# Shaping a minibinder's interface with an archaeal Mut7-C protein

The target is an archaeal Mut7-C RNase domain-containing protein: MVEMKFLTDRMLGRLTRWLRISGYDTVSVSELEFDEEEDEFMLRNLRDRILLTKDRELYRKSVKEGRKAILIRSDSLEGQMRELMERGVKFQIVMDRCSLCNTPLRKPSREEAMEVIEREKLSEDMLEFELWYCEKCRKLYWMGGHWKNMTRFLRKFES

The starting design is a minibinder of 65 residues: MNIFDMTPDEFMEYIRKKYEELLEKYGKSESSKYEFIYFAMLLAYLLFPDDEYEEIEEFLKRLAS

A model of the two together, with the target as the first chain:
């Protein structure tokens, strides 16, 4: 499942984080540098992505110009997530992408894991966990028993 | 309680309580403490805007020290 990829407007920061932790390639306009006006950038660029926006005028212009777009109507994070579930998004926690920067995660080398452990003053016992690594942020991700509480919460959205 | 409805104060109190329960039940191993604090930071990052997250992050660092 690849394949929904998103561009989010500046107003959807938390939704962006949830999309990334769920494995969706999601670029936020707030993290980009460009010379043009922000709405013009979002209308003209990264058009292989579905634009997510709360801005009704940007949405109307996008549809008129044939750009894939979804108007997010809810002000609450939970409501926004439900709107996307209606469009086929599945919210779950997977270790496919960094929630901070959108970079695909991979397995660290032992040296990479040890560098993070030393820099962040973690225990070497962390090597016993299943680890994922963001090479851009130089951060480790891991799964443990505490994730089951989050997974149980997310099942509310699937039913 | 719905976690999407928690204020920062409610979240921090919830996390403090769970951390104390973890320490009492499983002892004070460094890996268990760091796993829990990592979970709490990621959950806070997912739930709160940046200014509220910064407050929670500082709380979590103090809790772990």
């Amino acid at each position: 499942m690849v394949e929904m990829k998103f561009l989010t407007d500046r107003m959807l920061g938390r939704l962006t984080r949830w999309l990334r932790i769920s494995g969706y390639d999601t670029v936020s306009v707030s993290e980009l540098e460009f010379d043009e006006e922000e709405d013009e950038f979002m209308l003209r660029n990264l058009r292989d992505r579905i634009l997510l926006t709360k801005d009704r005028e940007l949405y109307r212009k996008s549809v008129k110009e044939g750009r894939k777009a979804i108007l997010i109507r809810s002000d609450s994070l939970e409501g926004q997530m439900r709107e996307l579930m209606e469009r086929g998004v599945k919210f779950q926690i997977v270790m496919d992408r960094c929630s901070l920067c959108n970079t695909p995660l991979r397995k660290p080398s032992r040296e990479e894991a040890m560098e993070v452990i030393e820099r962040e003053k973690l225990s070497e016992d962390m090597l016993e966990f299943e680890l994922w690594y963001c090479e851009k942020c130089r951060k480790l991700y891991w799964m443990g028993g505490h994730w089951k509480n989050m997974t149980r919460f997310l099942r509310k959205f699937e039913s | 309680m719905n976690i999407f409805d928690m204020t920062p104060d409610e979240f921090m109190e919830y996390i403090r309580k769970k951390y104390e329960e973890l320490l009492e039940k499983y002892g004070k191993s460094e890996s268990s403490k760091y796993e829990f604090i990592y979970f709490a930071m990621l959950l806070a990052y997912l739930l709160f805007p940046d200014d509220e997250y910064e407050e929670i992050e500082e709380f979590l660092k103090r809790l772990a020290s």

The binder meets the target mainly through its second helix. Early in that helix, the binder's Tyr34 and Glu35 lie against target loops carrying Leu122, Phe129 and Gly144. In the middle, its Tyr38, Phe39 and Leu42 gather around the target's Trp147, and at the far end its Tyr45 and Leu46 meet the target's Arg17. The binder's N-terminal loop adds Ile3 and Phe4, which rest on a largely hydrophobic patch around the target's Phe153.

All structures and binding outcomes here are computed, and none has been measured. Each variant is made from the best design so far, called the parent, and compared with it. A mutation is carried forward only if it improves the prediction.

## Along the second helix

The L46F variant is predicted to bind the target less well than its parent, the starting design. The binder's Leu46 nestles against the target's Arg17, Trp18 and Ile21, and its backbone forms a hydrogen bond with Trp18. The phenylalanine cannot be placed reliably, so its contacts are unknown. A rigid ring may simply fit poorly in a space that suits leucine.

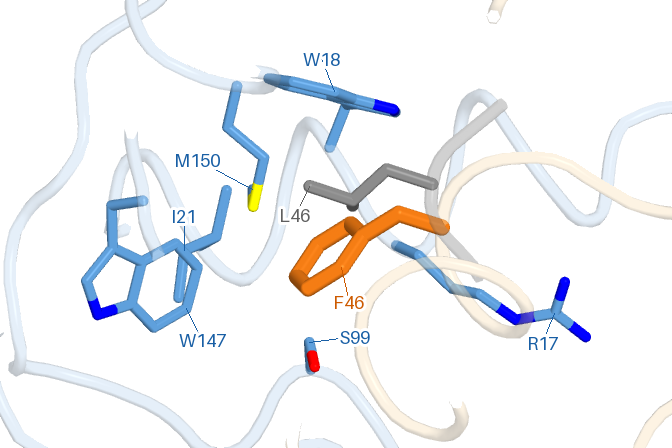
L46F is shown with the old side chain in gray, the new one in orange and target residues, including Arg17, Trp18 and Ile21, in blue. These views use one predicted model apiece and draw its polar contacts as dashes; the description keeps to bonds found in a majority of the models.

Engineered into the same parent, the L42F mutation roughly preserves predicted binding. The binder's Leu42 leans on the target's Trp147, while phenylalanine reaches the target's Ile21, Ser99, Lys139 and Tyr141 as well. There seems to be room for a ring here, but touching more residues brings no clear advantage, and leucine stays.

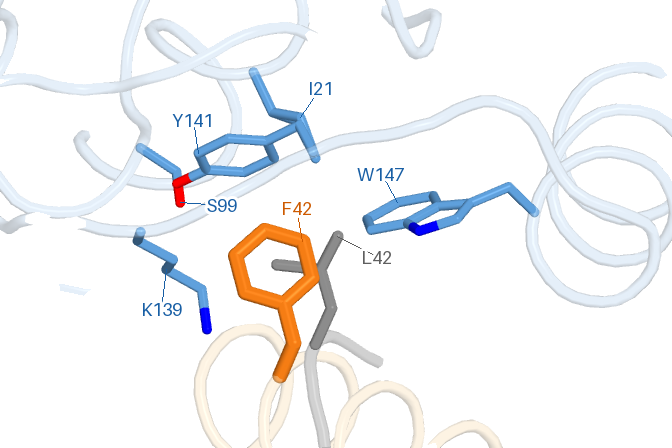
L42F is shown among the target's Ile21, Ser99, Lys139, Tyr141 and Trp147.

Here's what L46W does to this binder: it lowers the predicted affinity. Like phenylalanine, tryptophan has no dependable modelled position to compare with leucine's fit against the target's Arg17, Trp18 and Ile21. Together, the two results suggest that this site prefers a compact aliphatic side chain to aromatic bulk.

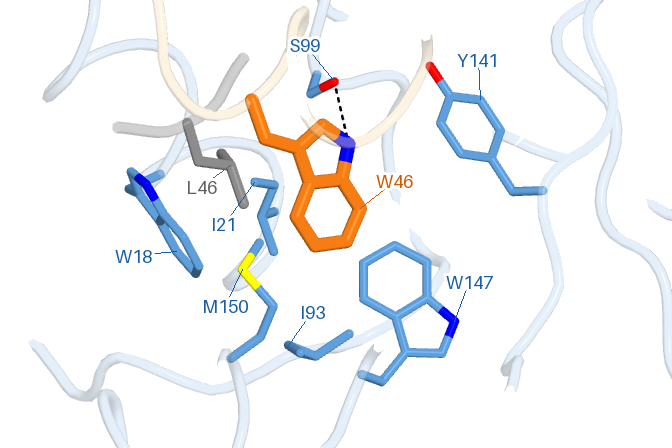
L46W appears with target residues including Trp18, Ile21, Trp147 and Met150.

When E30K is applied, binding is expected to strengthen. The binder's residue 30 sits near the start of the helix and only grazes the target's Ser123, whether as glutamate or lysine. Elsewhere, the binder's Leu22 and Tyr26 replace its Phe36 against the target's His146, and its Leu43 leaves the target's Met150. The direct contacts do not explain the gain, although a positive charge may suit the acidic target stretch around Asp125. The E30K variant becomes the parent.

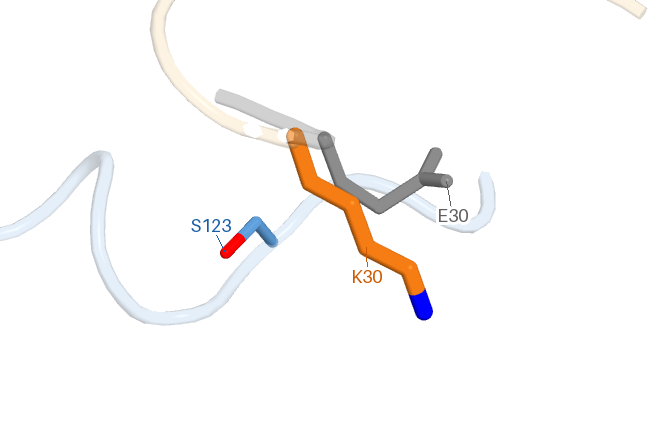
E30K is drawn beside the target's Ser123.

The L42V variant is computed to be a worse binder than this new parent. Here the binder's Leu42 only brushes the target's Ser99, whereas valine rests on the target's Trp147. The rearrangement around the target's His146 and Met150 reverses, and the binder's Glu35 stops packing against the target's Gly144. Valine is shorter than either leucine or phenylalanine and branches at its beta carbon, next to the backbone, which may make it a poorer fit for the helix.

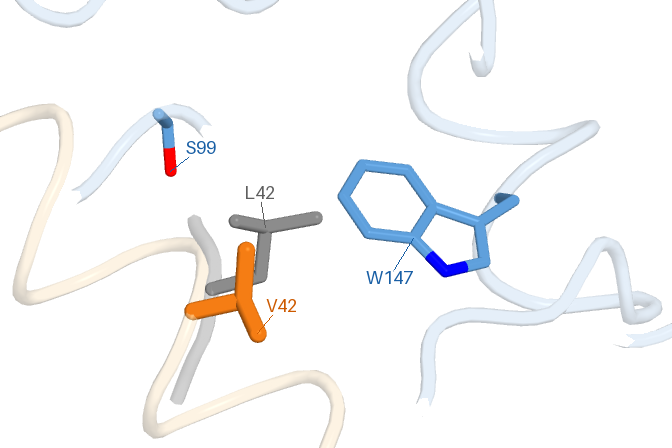
L42V is shown with the target's Ser99 and Trp147.

## The N-terminal loop

Introduced into the parent, the F4V mutation greatly loosens predicted binding. The binder's Phe4 sits in a pocket formed by the target's Trp18, Leu77, Glu78, Met81, Phe153 and Phe157. Of these, valine reaches only Glu78 and Phe153, and contacts shift along the binder's second helix too. The likely cost is a hydrophobic pocket left mostly unfilled.

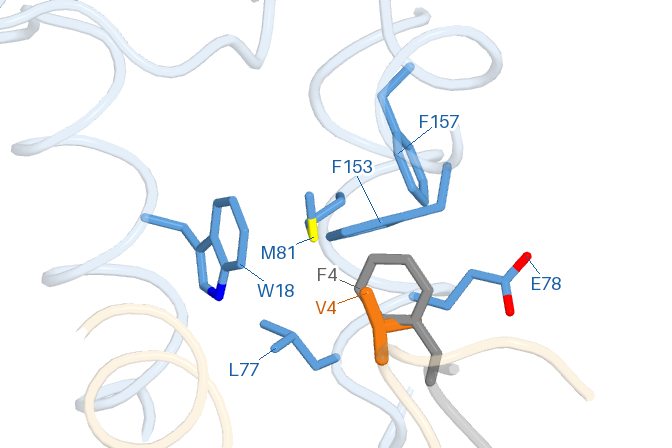
F4V is shown amid the target's Trp18, Leu77, Glu78, Met81, Phe153 and Phe157.

At the neighbouring position, I3F lowers the modelled affinity. Both the binder's Ile3 and its replacement lie against the target's Phe153, so the larger ring finds no new partner. Meanwhile, contacts around the target's Gly144, His146 and Met150 change just as they do with L42V. The added bulk may alter how the whole binder is seated.

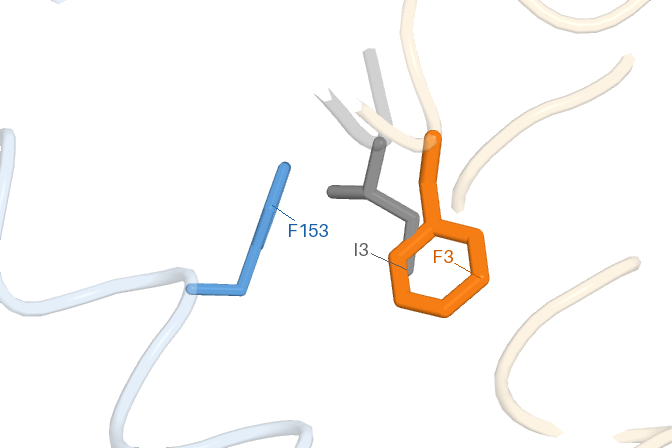
I3F appears next to the target's Phe153.

## The second helix and the target's loops

When E35D is applied, the binder's hold on the target is predicted to strengthen. The binder's Glu35 touches the target's Phe129, Gly144 and His146 and hydrogen-bonds to the backbone of Gly144 and Gly145. Aspartate keeps the Phe129 contact and bonds to the target's Trp142 instead. The binder's Phe36 and Leu43 also return to the target's His146 and Met150, as its Leu22 and Tyr26 withdraw. Since the charge is unchanged, the benefit plausibly comes from a shorter side chain placing the carboxylate better. E35D joins E30K in the parent.

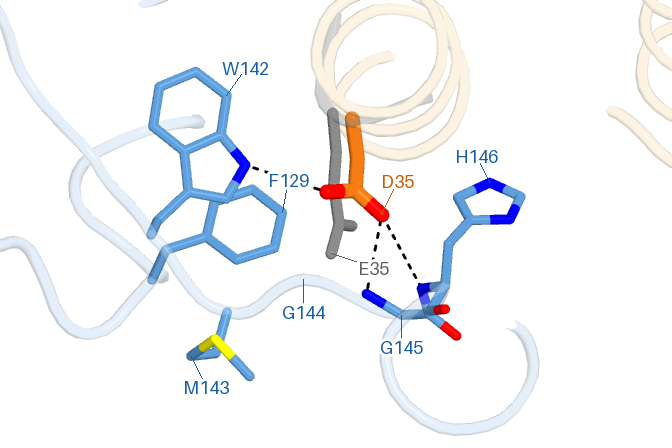
E35D is drawn with target residues including Phe129, Trp142, Gly144, Gly145 and His146.

Against that parent, the S32T variant is a poorer binder in the prediction. Neither serine nor threonine at binder position 32 makes lasting contact with the target. However, the hydrogen bond from the binder's Asp35 to the target's Trp142 disappears, and the binder's Phe36 and Phe39 leave the target's His146. The effect seems indirect, perhaps because a beta-branched residue disturbs this part of the helix.

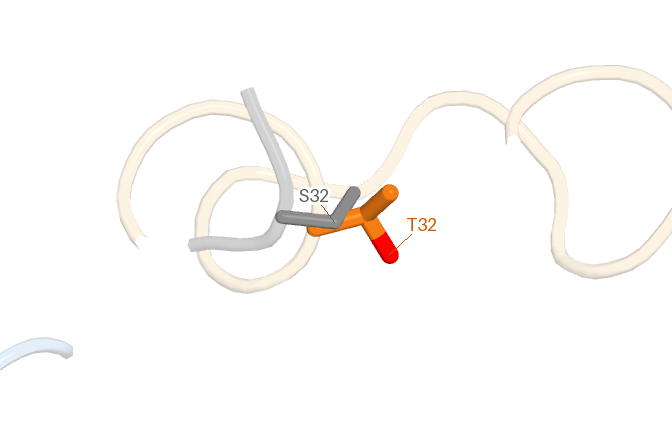
S32T is shown with no target residue near enough to draw.

Built into the parent, the Y38M mutation loosens computed binding. The binder's Tyr38 lies against the target's Trp142 and hydrogen-bonds to its backbone. Methionine keeps the packing but has no hydroxyl group, and the missing bond is a likely reason for the decline.

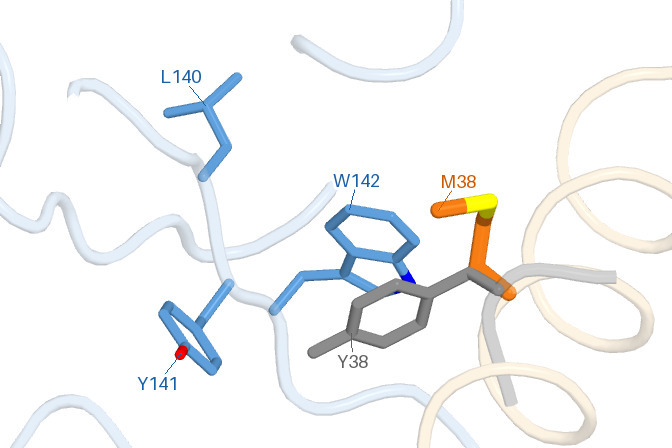
Y38M appears beside the target's Leu140, Tyr141 and Trp142.

K30R leaves this binder's predicted affinity about where it is. In this parent, the binder's Lys30 has no persistent partner on the target, and arginine finds none either. The result fits the idea that charge matters more here than the exact side chain. Lysine is retained.

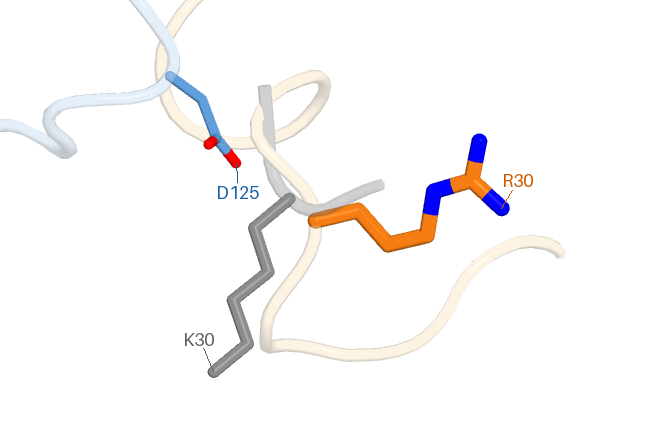
K30R is shown with the target's Asp125.

With Y45T applied, binding is expected to weaken sharply. The binder's Tyr45 spreads across the target's Arg17, Ser99 and Leu100. Threonine keeps the backbone hydrogen bond to Arg17 but packs only against Leu100. The binder's Phe48 also loses its backbone bond to Arg17, and farther away its Asp35 leaves the target's Phe129 while its Tyr38 switches hydrogen-bond partners. The broad ring probably both covers the target surface and steadies the arginine.

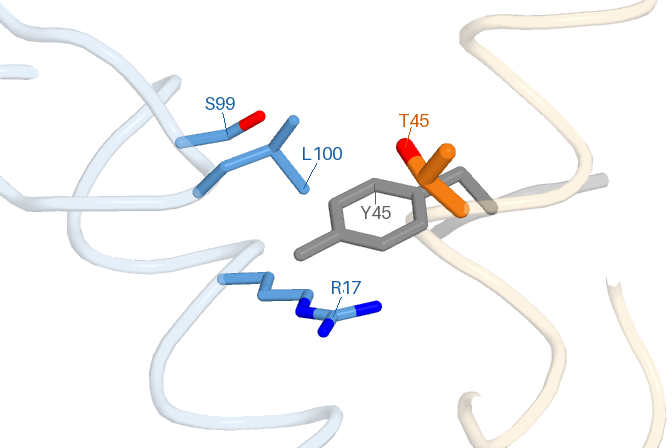
Y45T is drawn with the target's Arg17, Ser99 and Leu100.

## The patch around the target's Phe153

The F4Y variant is predicted to be a far worse binder than the parent. Tyrosine adds only a hydroxyl to the binder's Phe4, yet it keeps just the target's Glu78 and Phe157 as partners, losing Trp18, Leu77, Met81 and Phe153. Contacts around the target's His146 rearrange as well. Burying a hydroxyl without a hydrogen-bond partner is costly, so this result and F4V suggest a pocket that needs both sufficient size and a nonpolar tip.

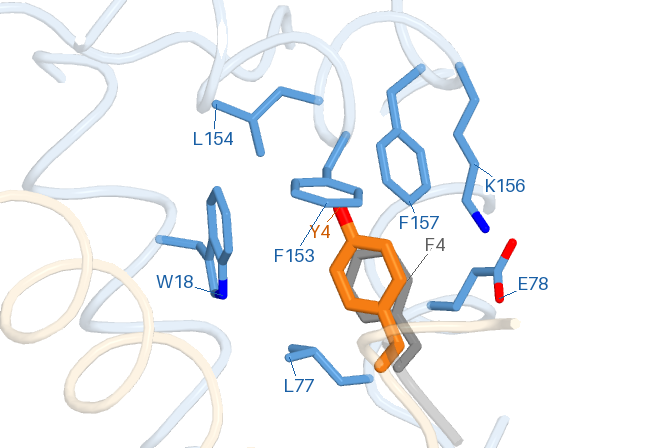
F4Y is shown among target residues including Trp18, Leu77, Glu78, Phe153 and Phe157.

Placed in the parent, the I3L mutation essentially preserves modelled binding. The binder's Ile3 rests on the target's Phe153, whereas leucine only skims the target's Met150. That particular Phe153 contact therefore seems dispensable, and either aliphatic residue serves better than phenylalanine does. Isoleucine remains.

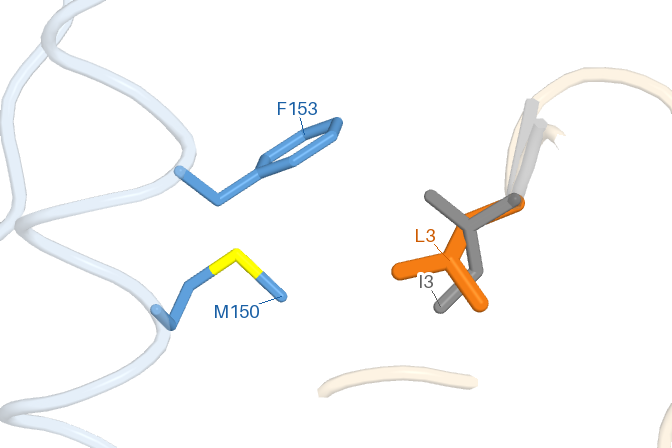
I3L appears with the target's Met150 and Phe153.

## The early turns of the second helix

The effect of S32I on this binder is to lower its computed affinity. The binder's residue 32 again has no stable contact with the target, before or after. The binder's Asp35 and Tyr38 both lose their hydrogen bonds to the target's Trp142, while new packing appears on the target's Met150, Thr151 and Phe153. Isoleucine and threonine are both beta-branched and both cost the Asp35 bond, which supports an indirect effect on the helix.

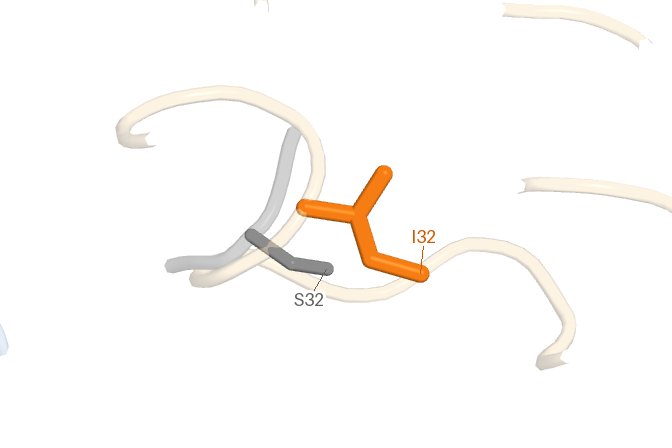
S32I is shown without target residues, since none lies close enough.

When Y34D is applied, the predicted grip on the target strengthens. In the parent, the binder's Tyr34 rests against the target's Ser123. Aspartate hydrogen-bonds to the backbone of that serine and touches the target's Leu122 and Met126. The binder's Lys30 now engages too, bonding to the backbone of the target's Lys121 and lying along Leu122 and Ser123. A small hydrogen-bond acceptor may let this target loop settle closer than a bulky ring allows. Y34D is carried forward with E30K and E35D.

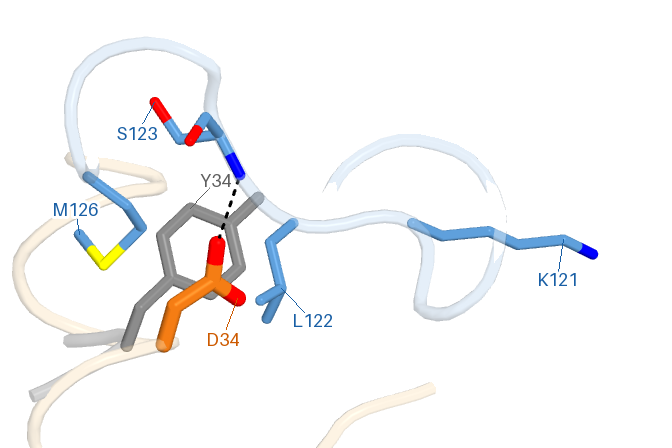
Y34D is drawn with the target's Lys121, Leu122, Ser123 and Met126.

## From the middle of the second helix to the third

Made again in this updated parent, the Y38M variant is still predicted to be the weaker binder. The binder's Tyr38 now contacts the target's Tyr141, Trp142 and Trp147 and retains its bond to the Trp142 backbone. Methionine keeps only the packing on Trp142. The same outcome in two parents points to a real role for tyrosine, though it does not separate the ring's contribution from the hydroxyl's.

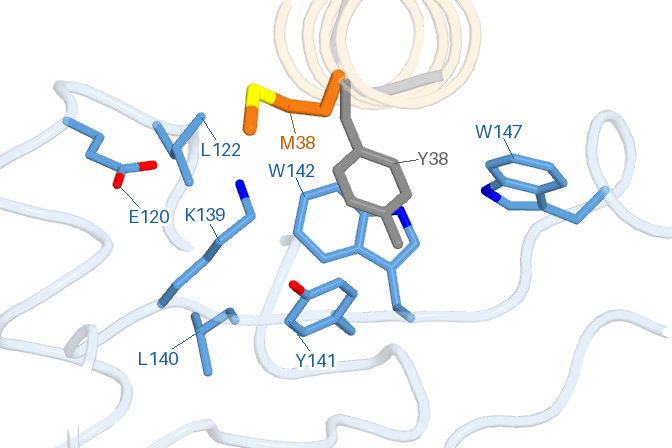
Y38M is shown with target residues including Tyr141, Trp142 and Trp147.

Engineered into the binder's third helix, the E57R mutation leaves predicted binding much the same. Neither glutamate nor arginine holds a contact with the target, so this charge reversal is probably too remote to matter. The parent keeps Glu57.

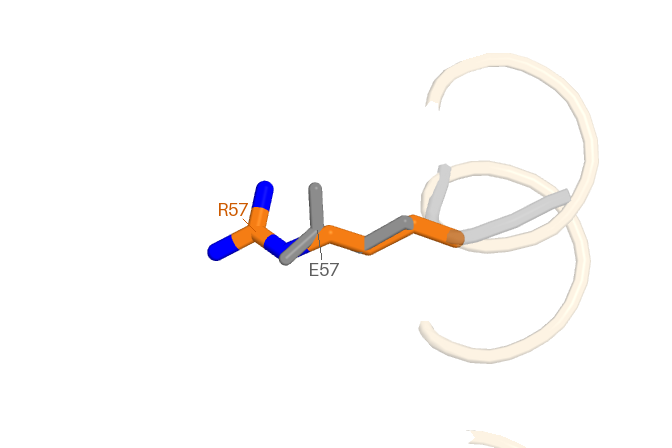
E57R appears with no target residue in drawing range.

Here's what Y45I does: it reduces the expected affinity. Isoleucine keeps the contacts that the binder's Tyr45 makes with the target's Arg17 and Leu100, including the backbone hydrogen bond, but misses the target's Ser99. The binder's Phe48 again loses its bond to Arg17. Continued packing on the arginine may explain why the penalty is milder than with threonine, although the parents differ.

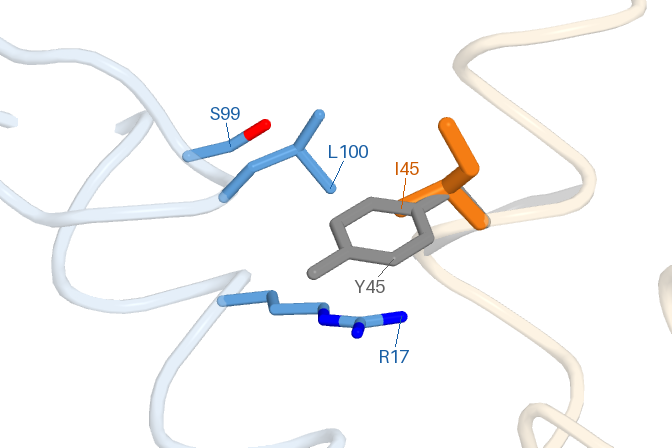
Y45I is shown beside the target's Arg17, Ser99 and Leu100.

## The interface as a whole

The best design combines E30K, Y34D and E35D. It is predicted to bind far better than the starting design, and its interface is modelled with confidence.

Its sequence is: MNIFDMTPDEFMEYIRKKYEELLEKYGKSKSSKDDFIYFAMLLAYLLFPDDEYEEIEEFLKRLAS

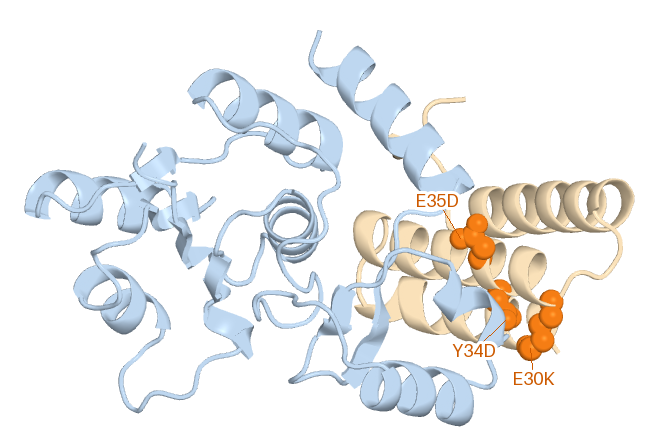
The final complex is shown with the target in pale blue, the binder in pale orange and the side chains changed by E30K, Y34D and E35D as orange spheres.

The predictions favor a binder that keeps its hydrophobic anchors closely matched to the target. They call for phenylalanine at position 4, in the pocket lined by the target's Trp18, Met81 and Phe153, and leucine at 46, against the target's Trp18 and Ile21. Tyrosine is preferred at 38, where it bonds to the backbone of the target's Trp142, and at 45, where it covers the target's Arg17. Binder position 42 accepts leucine or phenylalanine, and position 3 accepts isoleucine or leucine.

The predicted gains come from charged residues early in the second helix, facing the target's loops. There, the favored binder has a positive side chain at 30 and short aspartates at 34 and 35, which hydrogen-bond to the target's Ser123 backbone and Trp142, respectively. The predictions argue against valine or tyrosine at binder position 4, aromatic rings at 3 and 46, and methionine at 38. They also disfavor beta-branched residues at 42, at 45 and even at 32, which has no lasting contact with the target.